Mutating a minibinder against a Vibrio PTS sugar transporter subunit IIA

The surface covered by this binder was a stretch of beta strands and their neighboring loops on subunit IIA of a PTS sugar transporter from Vibrio. It offered hydrophobic and aromatic side chains, with acidic residues along its edge. All structures and outcomes described here were computed, and none should be taken as an experimental measurement.

Target sequence: MMGEYQTKQGVLVEIFQGQVRIAMGGLVVTDKVENIHAITINALDGSSSFYLAVDDSNALLFVEDLAELEAVAQVLGIEVEKG

Starting binder, 94 residues: SKEEIDEIIEEIKKNIEEEYNKVKENLSEDHKKKFDELIKELDEAIKNLGYDLETLEKVIDKVFEISQILAYYGDQRIQVIMVMKAHKMRKALQ

A model of the two together, with the target as the first chain:
């Protein structure tokens, strides 16, 4: 499976045969797609935030809105999860 | 494995205690009461953990409710950390 998506903030997410590359500026994260999670967080004040997270890592990418998170999740073939 | 899930649960309890200690003086009375109730419910869910998906998800639900309160008063990243630990527990169940 091959795919890519670029967020409004310029984060490039690519997948090739189960390997994911996430790039922003000079920073690059690579991992297996199994270790990438698309997460919706609902705060106590009623607001929502959206993240791509990597297993066993402090690597955390803020995604601007749900539509972008869903687009990335579709490219990766993963589901969006609620916290 | 059961051992992996138990280890992650102990990490969760430690993270909750550490974060609560940073913010406890700032919690409203209503949120302090709710936090205490949720801790009791978490303890009960852990006691009832049969290491199947249904009972594990009950533990996870309480962890997420507690992390909402902690994130509001402290480090917002606690919510994402707890989601990641929940993923680890679900993997360990398989």
């Amino acid at each position: 499976m091959m795919g890519e998506y670029q967020t409004k903030q310029g984060v490039l997410v690519e997948i090739f045969q189960g390997q994911v590359r996430i790039a922003m500026g000079g920073l690059v994260v690579t991992d297996k797609v199994e270790n990438i999670h698309a997460i919706t967080i609902n705060a106590l004040d009623g607001s929502s935030s959206f993240y791509l997270a990597v297993d066993d890592s402090n690597a955390l990418l803020f995604v601007e809105d749900l539509a972008e998170l869903e687009a990335v999740a579709q490219v990766l073939g993963i589901e969006v999860e609620k916290g | 494995s059961k051992e992996e899930i138990d280890e992650i649960i102990e990490e969760i309890k430690k993270n909750i205690e550490e974060e609560y200690n940073k913010v406890k003086e700032n919690l409203s009375e209503d949120h302090k009461k709710k936090f205490d109730e949720l801790i009791k419910e978490l303890d009960e869910a852990i006691k009832n953990l049969g290491y199947d998906l249904e009972t594990l998800e009950k533990v996870i639900d309480k962890v997420f409710e507690i992390s909402q309160i902690l994130a509001y008063y402290g480090d917002q990243r606690i919510q994402v950390i707890m989601v990641m630990k929940a993923h680890k527990m679900r993997k360990a169940l398989q």

Helix 4 of the binder lay across the strands, with Gln79, Val80, Val83 and Met84 covering target Ile39, Ile41, Tyr51, Ala53 and Leu60. Farther along, binder His87 met target His37 and Glu81, while Lys88 and Lys91 paired with target Asp56 and Asp55. Helices 2 and 3 touched target Leu44, and helix 3 also reached Asn42 and Gly83. Each variant was made from the best design up to that point, the parent sequence, and compared with it.

Mutating binder phenylalanine 64 to histidine was computed to be strongly favorable. Both rings, on helix 3, packed against target Gly83, and the only other difference was that binder Val83 lost its contact with that glycine. The contacts do not explain so large a gain, although a smaller, polar ring may better suit the exposed backbone at the end of the target chain. This variant became the parent sequence.

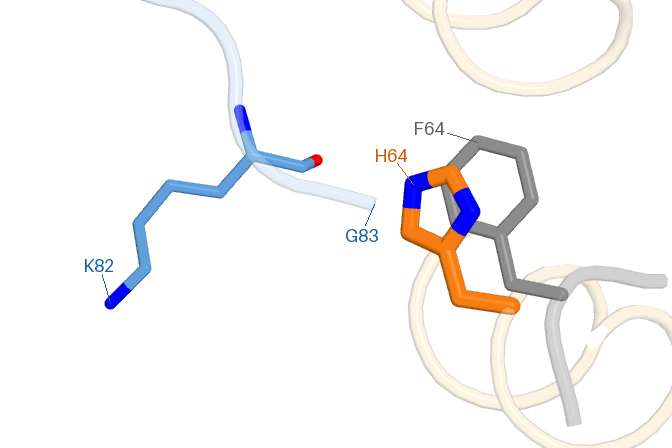
Phenylalanine 64 to histidine beside target Lys82 and Gly83, with the old side chain in gray, the new one in orange and target residues in blue. These views use one predicted model apiece and draw its polar contacts as dashes; the text goes by what most predictions agree on, which may be fewer bonds.

With glutamine 79 changed to tyrosine, the binder was predicted to bind much worse. Gln79, on helix 4, had rested on target Ile41 and hydrogen-bonded to the backbone of Asn42. The variant could not be placed reliably on the target, but a rigid aromatic ring probably cannot put a polar group where the amide sat. Gln79 stayed.

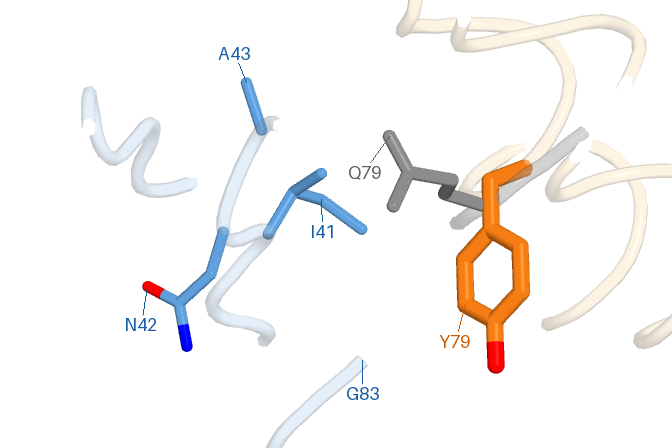
Glutamine 79 to tyrosine, with target Ile41, Asn42, Ala43 and Gly83.

Valine 83 to alanine and histidine 87 to lysine, made together on helix 4, sharply decreased predicted affinity. Binder Val83 had packed against target Ile39 and Glu81, whereas alanine touched Ile39 and Gly83. Lys87 still lay against target His37 and Glu81, but its hydrogen bond went to His37, where the histidine's had gone to Glu81. New contacts from binder His64 and Met84 did not compensate. Thinner hydrophobic cover and the lost bond to Glu81 are both plausible causes, and neither mutation was kept.

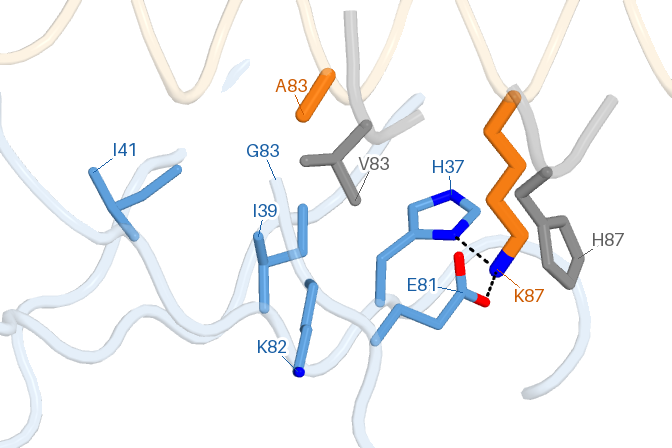
Valine 83 to alanine and histidine 87 to lysine, with target His37, Ile39, Ile41, Glu81, Lys82 and Gly83.

Isoleucine 5 to leucine left computed binding essentially unchanged. Neither isomer, on helix 1, made a lasting contact with the target, and the parent sequence was retained.

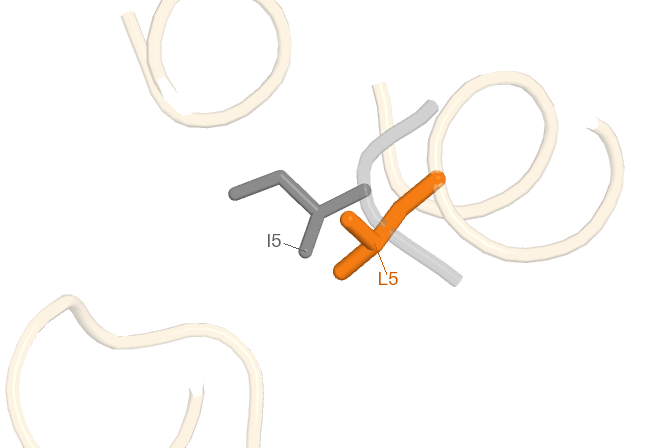
Isoleucine 5 to leucine, with no target residue near enough to draw.

The next variant combined histidine 31 to asparagine with lysine 88 to asparagine, and computed binding went down steeply. His31, on helix 2, had packed against target Leu44, and Lys88, on helix 4, had formed a salt bridge with Asp56. Asparagine offers neither a ring nor a positive charge, so either loss could have mattered. No dependable pose emerged, and the pair was discarded.

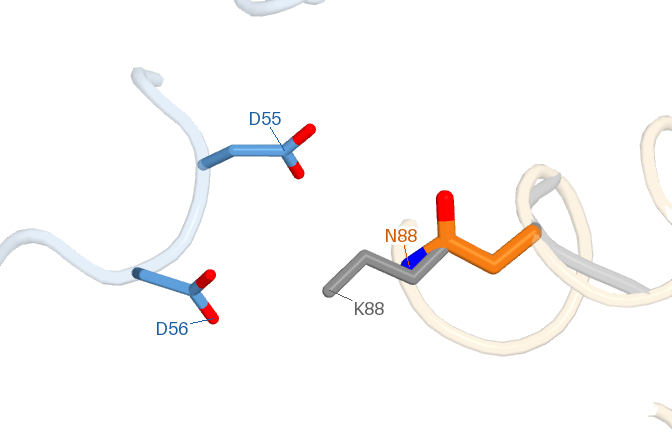
Lysine 88 to asparagine near target Asp55 and Asp56, with the variant superimposed on the earlier design's pose.

Glutamine 79 to serine was computed to be highly unfavorable, and the position of the binder again became uncertain. Serine can form hydrogen bonds, but is probably too short to cover target Ile41 and reach the Asn42 backbone. Since both a larger and a smaller residue fared badly, the site seemed to need the particular reach and amide of glutamine, which was retained.

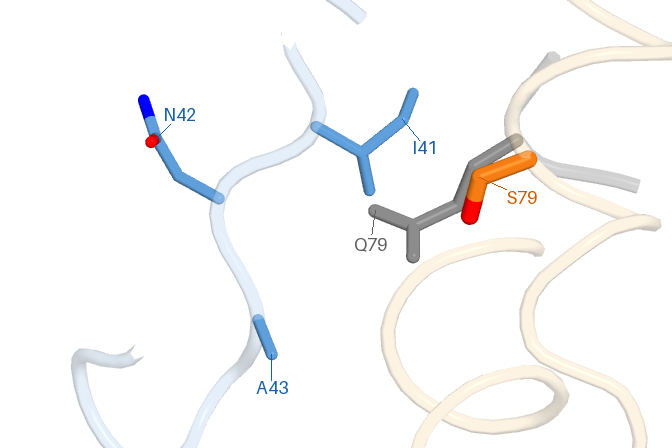
Glutamine 79 to serine, with target Ile41, Asn42 and Ala43.

Lysine 88 to glutamine, on its own, was predicted to bind far worse. The salt bridge to target Asp56 disappeared, and Gln88 found no stable partner. Binder Met84 also came away from target His37, and His87 stopped packing against Glu81, although Val83 gained a contact with Gly83 and Lys91 a hydrogen bond to Asn35. The positive charge appeared to hold this end of the helix against the acidic loop, which would also fit the earlier asparagine result. Lys88 stayed.

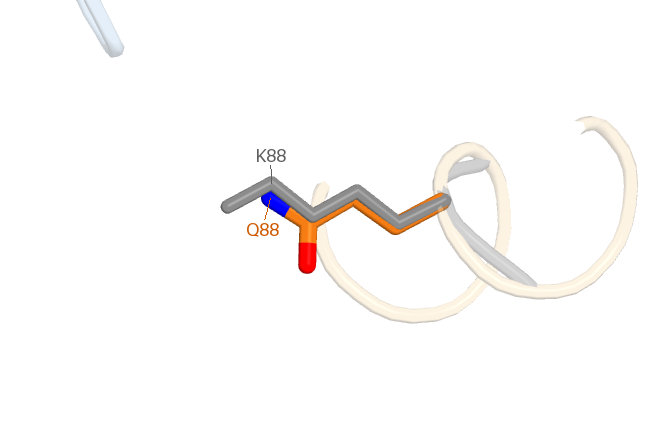
Lysine 88 to glutamine, with the old binder superimposed on the new pose and no target residue near enough to draw.

Changing glutamine 68 to arginine increased predicted affinity. Gln68, on helix 3, had hydrogen-bonded to the backbone of target Asn42 and packed against Ala43 and Leu44. Arginine gave up Ala43, kept the others and added a hydrogen bond to the backbone of Gly83, while binder Ile69 came into contact with Leu44. A long side chain ending in several hydrogen-bond donors is well suited to bridging separate pieces of backbone, which likely accounts for the gain. Arg68 joined His64 in the parent sequence.

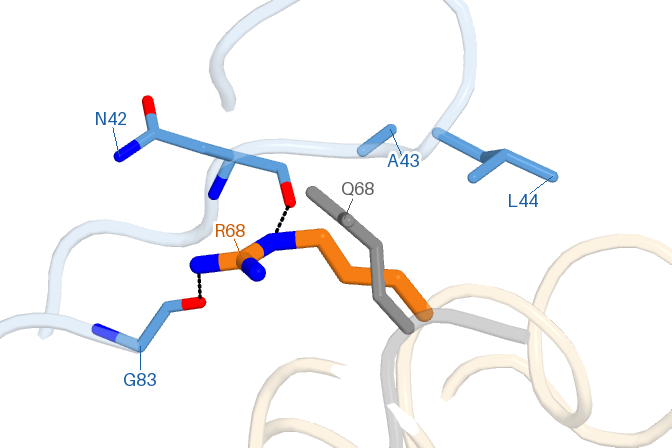
Glutamine 68 to arginine, with target Asn42, Ala43, Leu44 and Gly83.

Isoleucine 81 to glutamine was computed to be neutral. Although it belonged to helix 4, this binder position did not engage the target with either side chain, and the mutation was not carried forward.

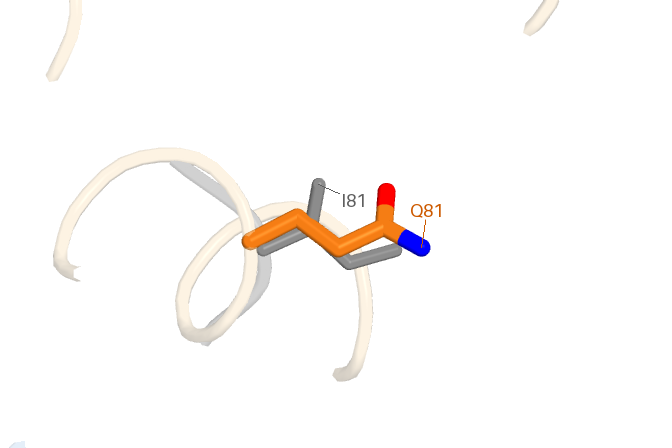
Isoleucine 81 to glutamine, with no target residue within drawing range.

A variant carrying glutamate 4 to lysine and methionine 84 to isoleucine was predicted to bind better. Position 4, on helix 1, had no persistent target contact before or after. On helix 4, Met84 had packed against target His37 and Ala53, whereas isoleucine packed against His37 and Ile39. Binder Gln76 also settled onto target Ile41 and Tyr51. A compact, branched side chain may have seated the helix better, but the mutations were not tested separately, so a contribution from Lys4 cannot be excluded. Both entered the parent sequence.

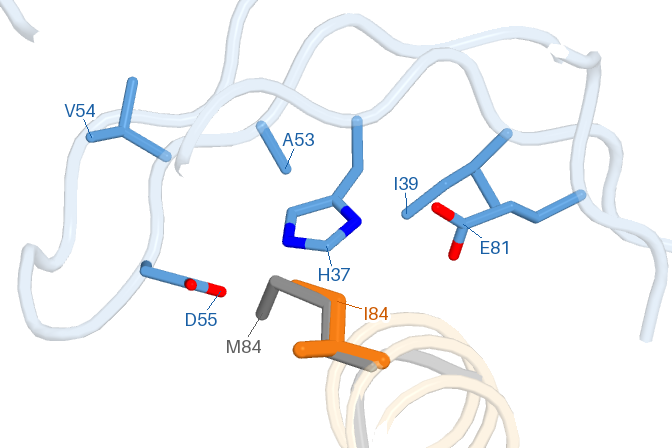
Methionine 84 to isoleucine, with target His37, Ile39, Ala53, Val54, Asp55 and Glu81.

Predicted affinity held steady with isoleucine 12 to valine. The mutation trimmed a helix 1 side chain that lay outside the interface, and it was not adopted.

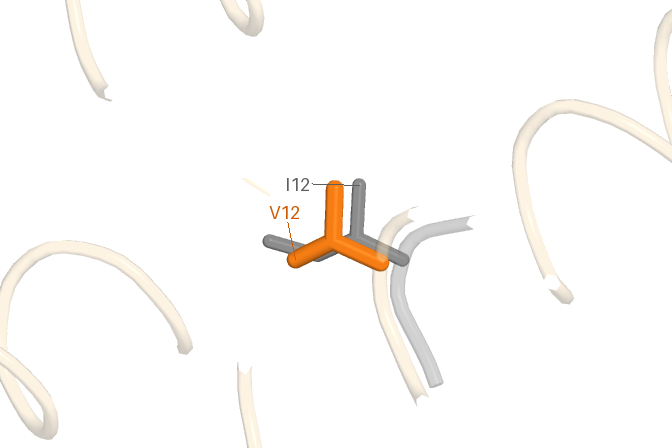
Isoleucine 12 to valine, with no target residue close enough to show.

Lysine 14 to glutamate likewise made no appreciable difference to computed binding. It reversed a charge on helix 1, but neither residue held a contact with the target, and Lys14 remained.

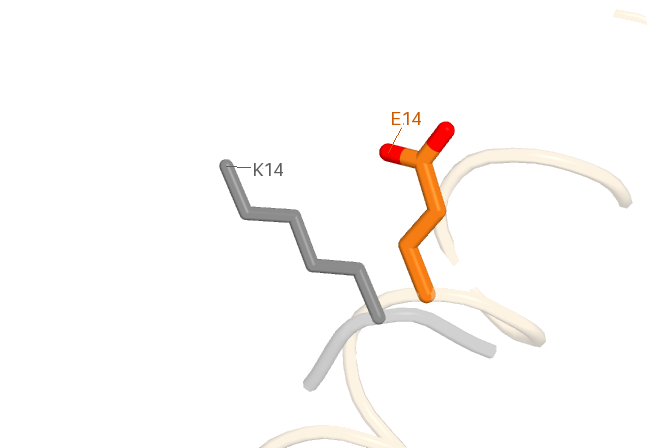
Lysine 14 to glutamate, with no target residue near enough to draw.

Isoleucine 84 to leucine was computed to be unfavorable. Leucine touched the same target residues, His37 and Ile39, and binder His87 gained a hydrogen bond to Glu81. Two turns away, however, binder Gln76 lost its packing on target Ile41 and the hydrogen bonds it had been making to Ser49 and Tyr51. The engagement of Gln76 with isoleucine, and its weaker engagement with methionine or leucine, suggested that side-chain shape at position 84 influenced how the whole helix sat. Ile84 was kept.

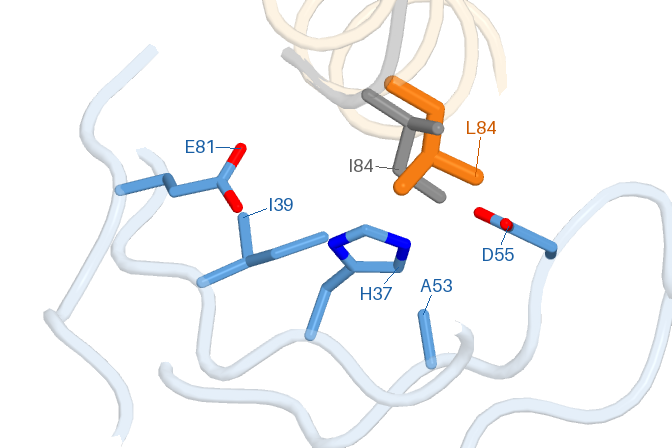
Isoleucine 84 to leucine, with target His37, Ile39, Ala53, Asp55 and Glu81.

Glutamate 25 to aspartate was predicted to bind about as well as the parent sequence. It shortened an acidic side chain on helix 1 that had no regular partner on the target, and it was set aside.

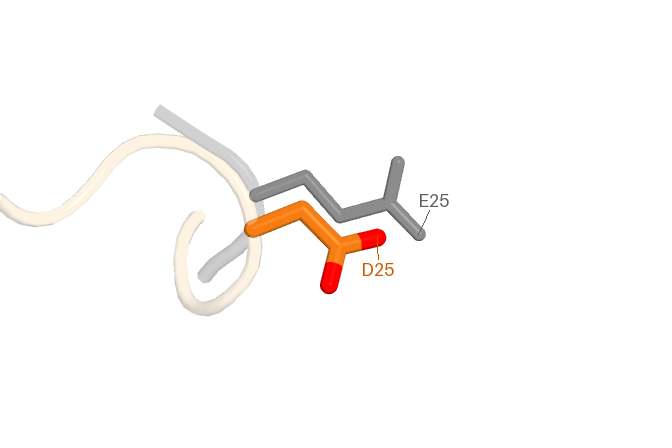
Glutamate 25 to aspartate, with no target residue within drawing range.

When glutamine 76 to threonine was paired with valine 83 to arginine, predicted affinity decreased greatly. Thr76 kept none of the glutamine's contacts with target Ile41, Ser49 and Tyr51. Binder Val83 had packed against target Ile39, Glu81 and Lys82; arginine stayed on Ile39, formed a salt bridge with Glu81 and hydrogen-bonded to the backbones of Thr40 and Lys82. Binder Ile84, His87 and Lys91 also gained contacts. Yet His64 left target Gly83, and Arg77 and Gln79 lost their hydrogen bonds to the backbones of Asn58 and Asn42. The helix may have shifted at the expense of its first turns, though the blame cannot be assigned to either mutation alone. Both were dropped.

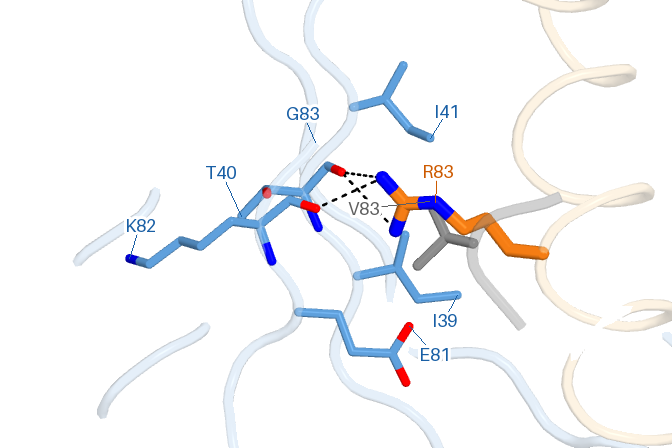
Valine 83 to arginine, with target Ile39, Thr40, Ile41, Glu81, Lys82 and Gly83.

Leucine 27 to isoleucine together with leucine 53 to lysine left predicted affinity about where it was. These binder positions, in a loop and on helix 3 respectively, stayed out of the interface, and the parent sequence stood.

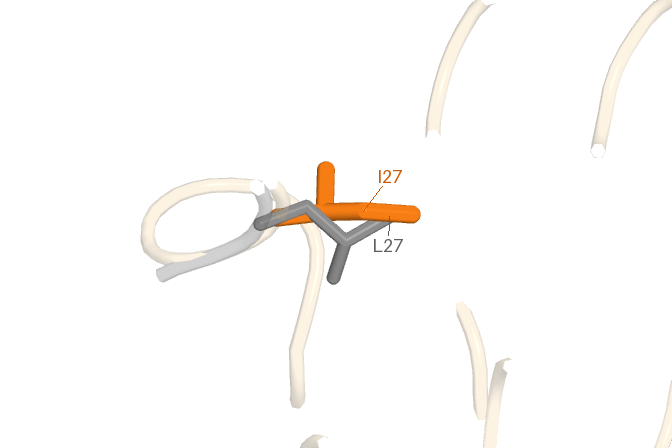
Leucine 27 to isoleucine, with no target residue close enough to show.

Serine 67 to alanine had no evident effect on computed binding. Despite sitting next to Arg68 on helix 3, neither side chain made sustained contact with the target, and Ser67 was retained.

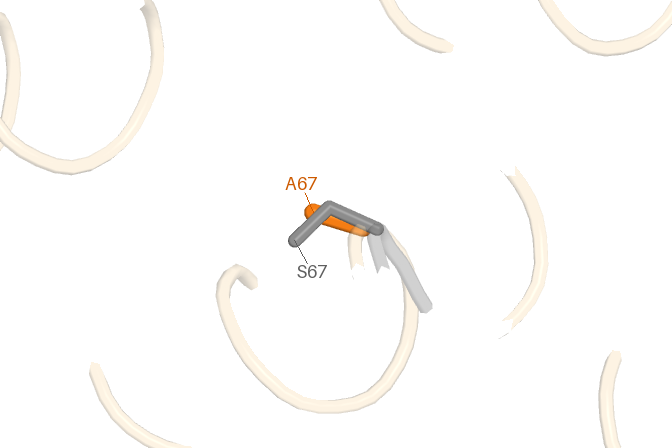
Serine 67 to alanine, with no target residue near enough to draw.

The best design overall carried glutamate 4 to lysine, phenylalanine 64 to histidine, glutamine 68 to arginine and methionine 84 to isoleucine. It was predicted to bind far better than the starting binder, and its interface was modelled with confidence.

Final binder: SKEKIDEIIEEIKKNIEEEYNKVKENLSEDHKKKFDELIKELDEAIKNLGYDLETLEKVIDKVHEISRILAYYGDQRIQVIMVIKAHKMRKALQ

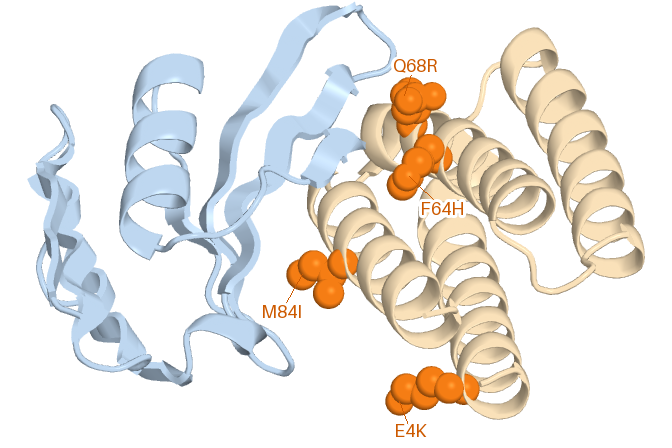
The final complex, with the target in pale blue, the binder in pale orange and side chains that differ from the start as orange spheres.

On this target, the predictions favored a helix laying compact hydrophobic side chains across the strands: binder Val80 on target Ile41, Tyr51 and Leu60, and Val83 and Ile84 around Ile39, with isoleucine preferred to leucine at position 84. Around that center they favored polar side chains with the right reach. Binder Gln79 and Arg68 bonded to the target Asn42 backbone, Arg68 and His64 met Gly83, and Gln76 bonded to Ser49 and Tyr51. Position 88 appeared to need a positive charge facing the acidic loop, where the lysine paired with target Asp56 early on and Asp55 in the final model. Binder His31, Ile69 and Tyr72 covered target Leu44, Arg77 reached Asn58 and Leu60, and His87 lay on Glu81, although these residues, like Val80, were never tested singly.

The predictions argued against tyrosine or serine at position 79, a neutral amide at 88 and a return to phenylalanine at 64. They also disfavored shrinking or enlarging Val83 and shortening Gln76, though that evidence came only from double mutations. Variants confined to positions outside the interface brought no computed benefit.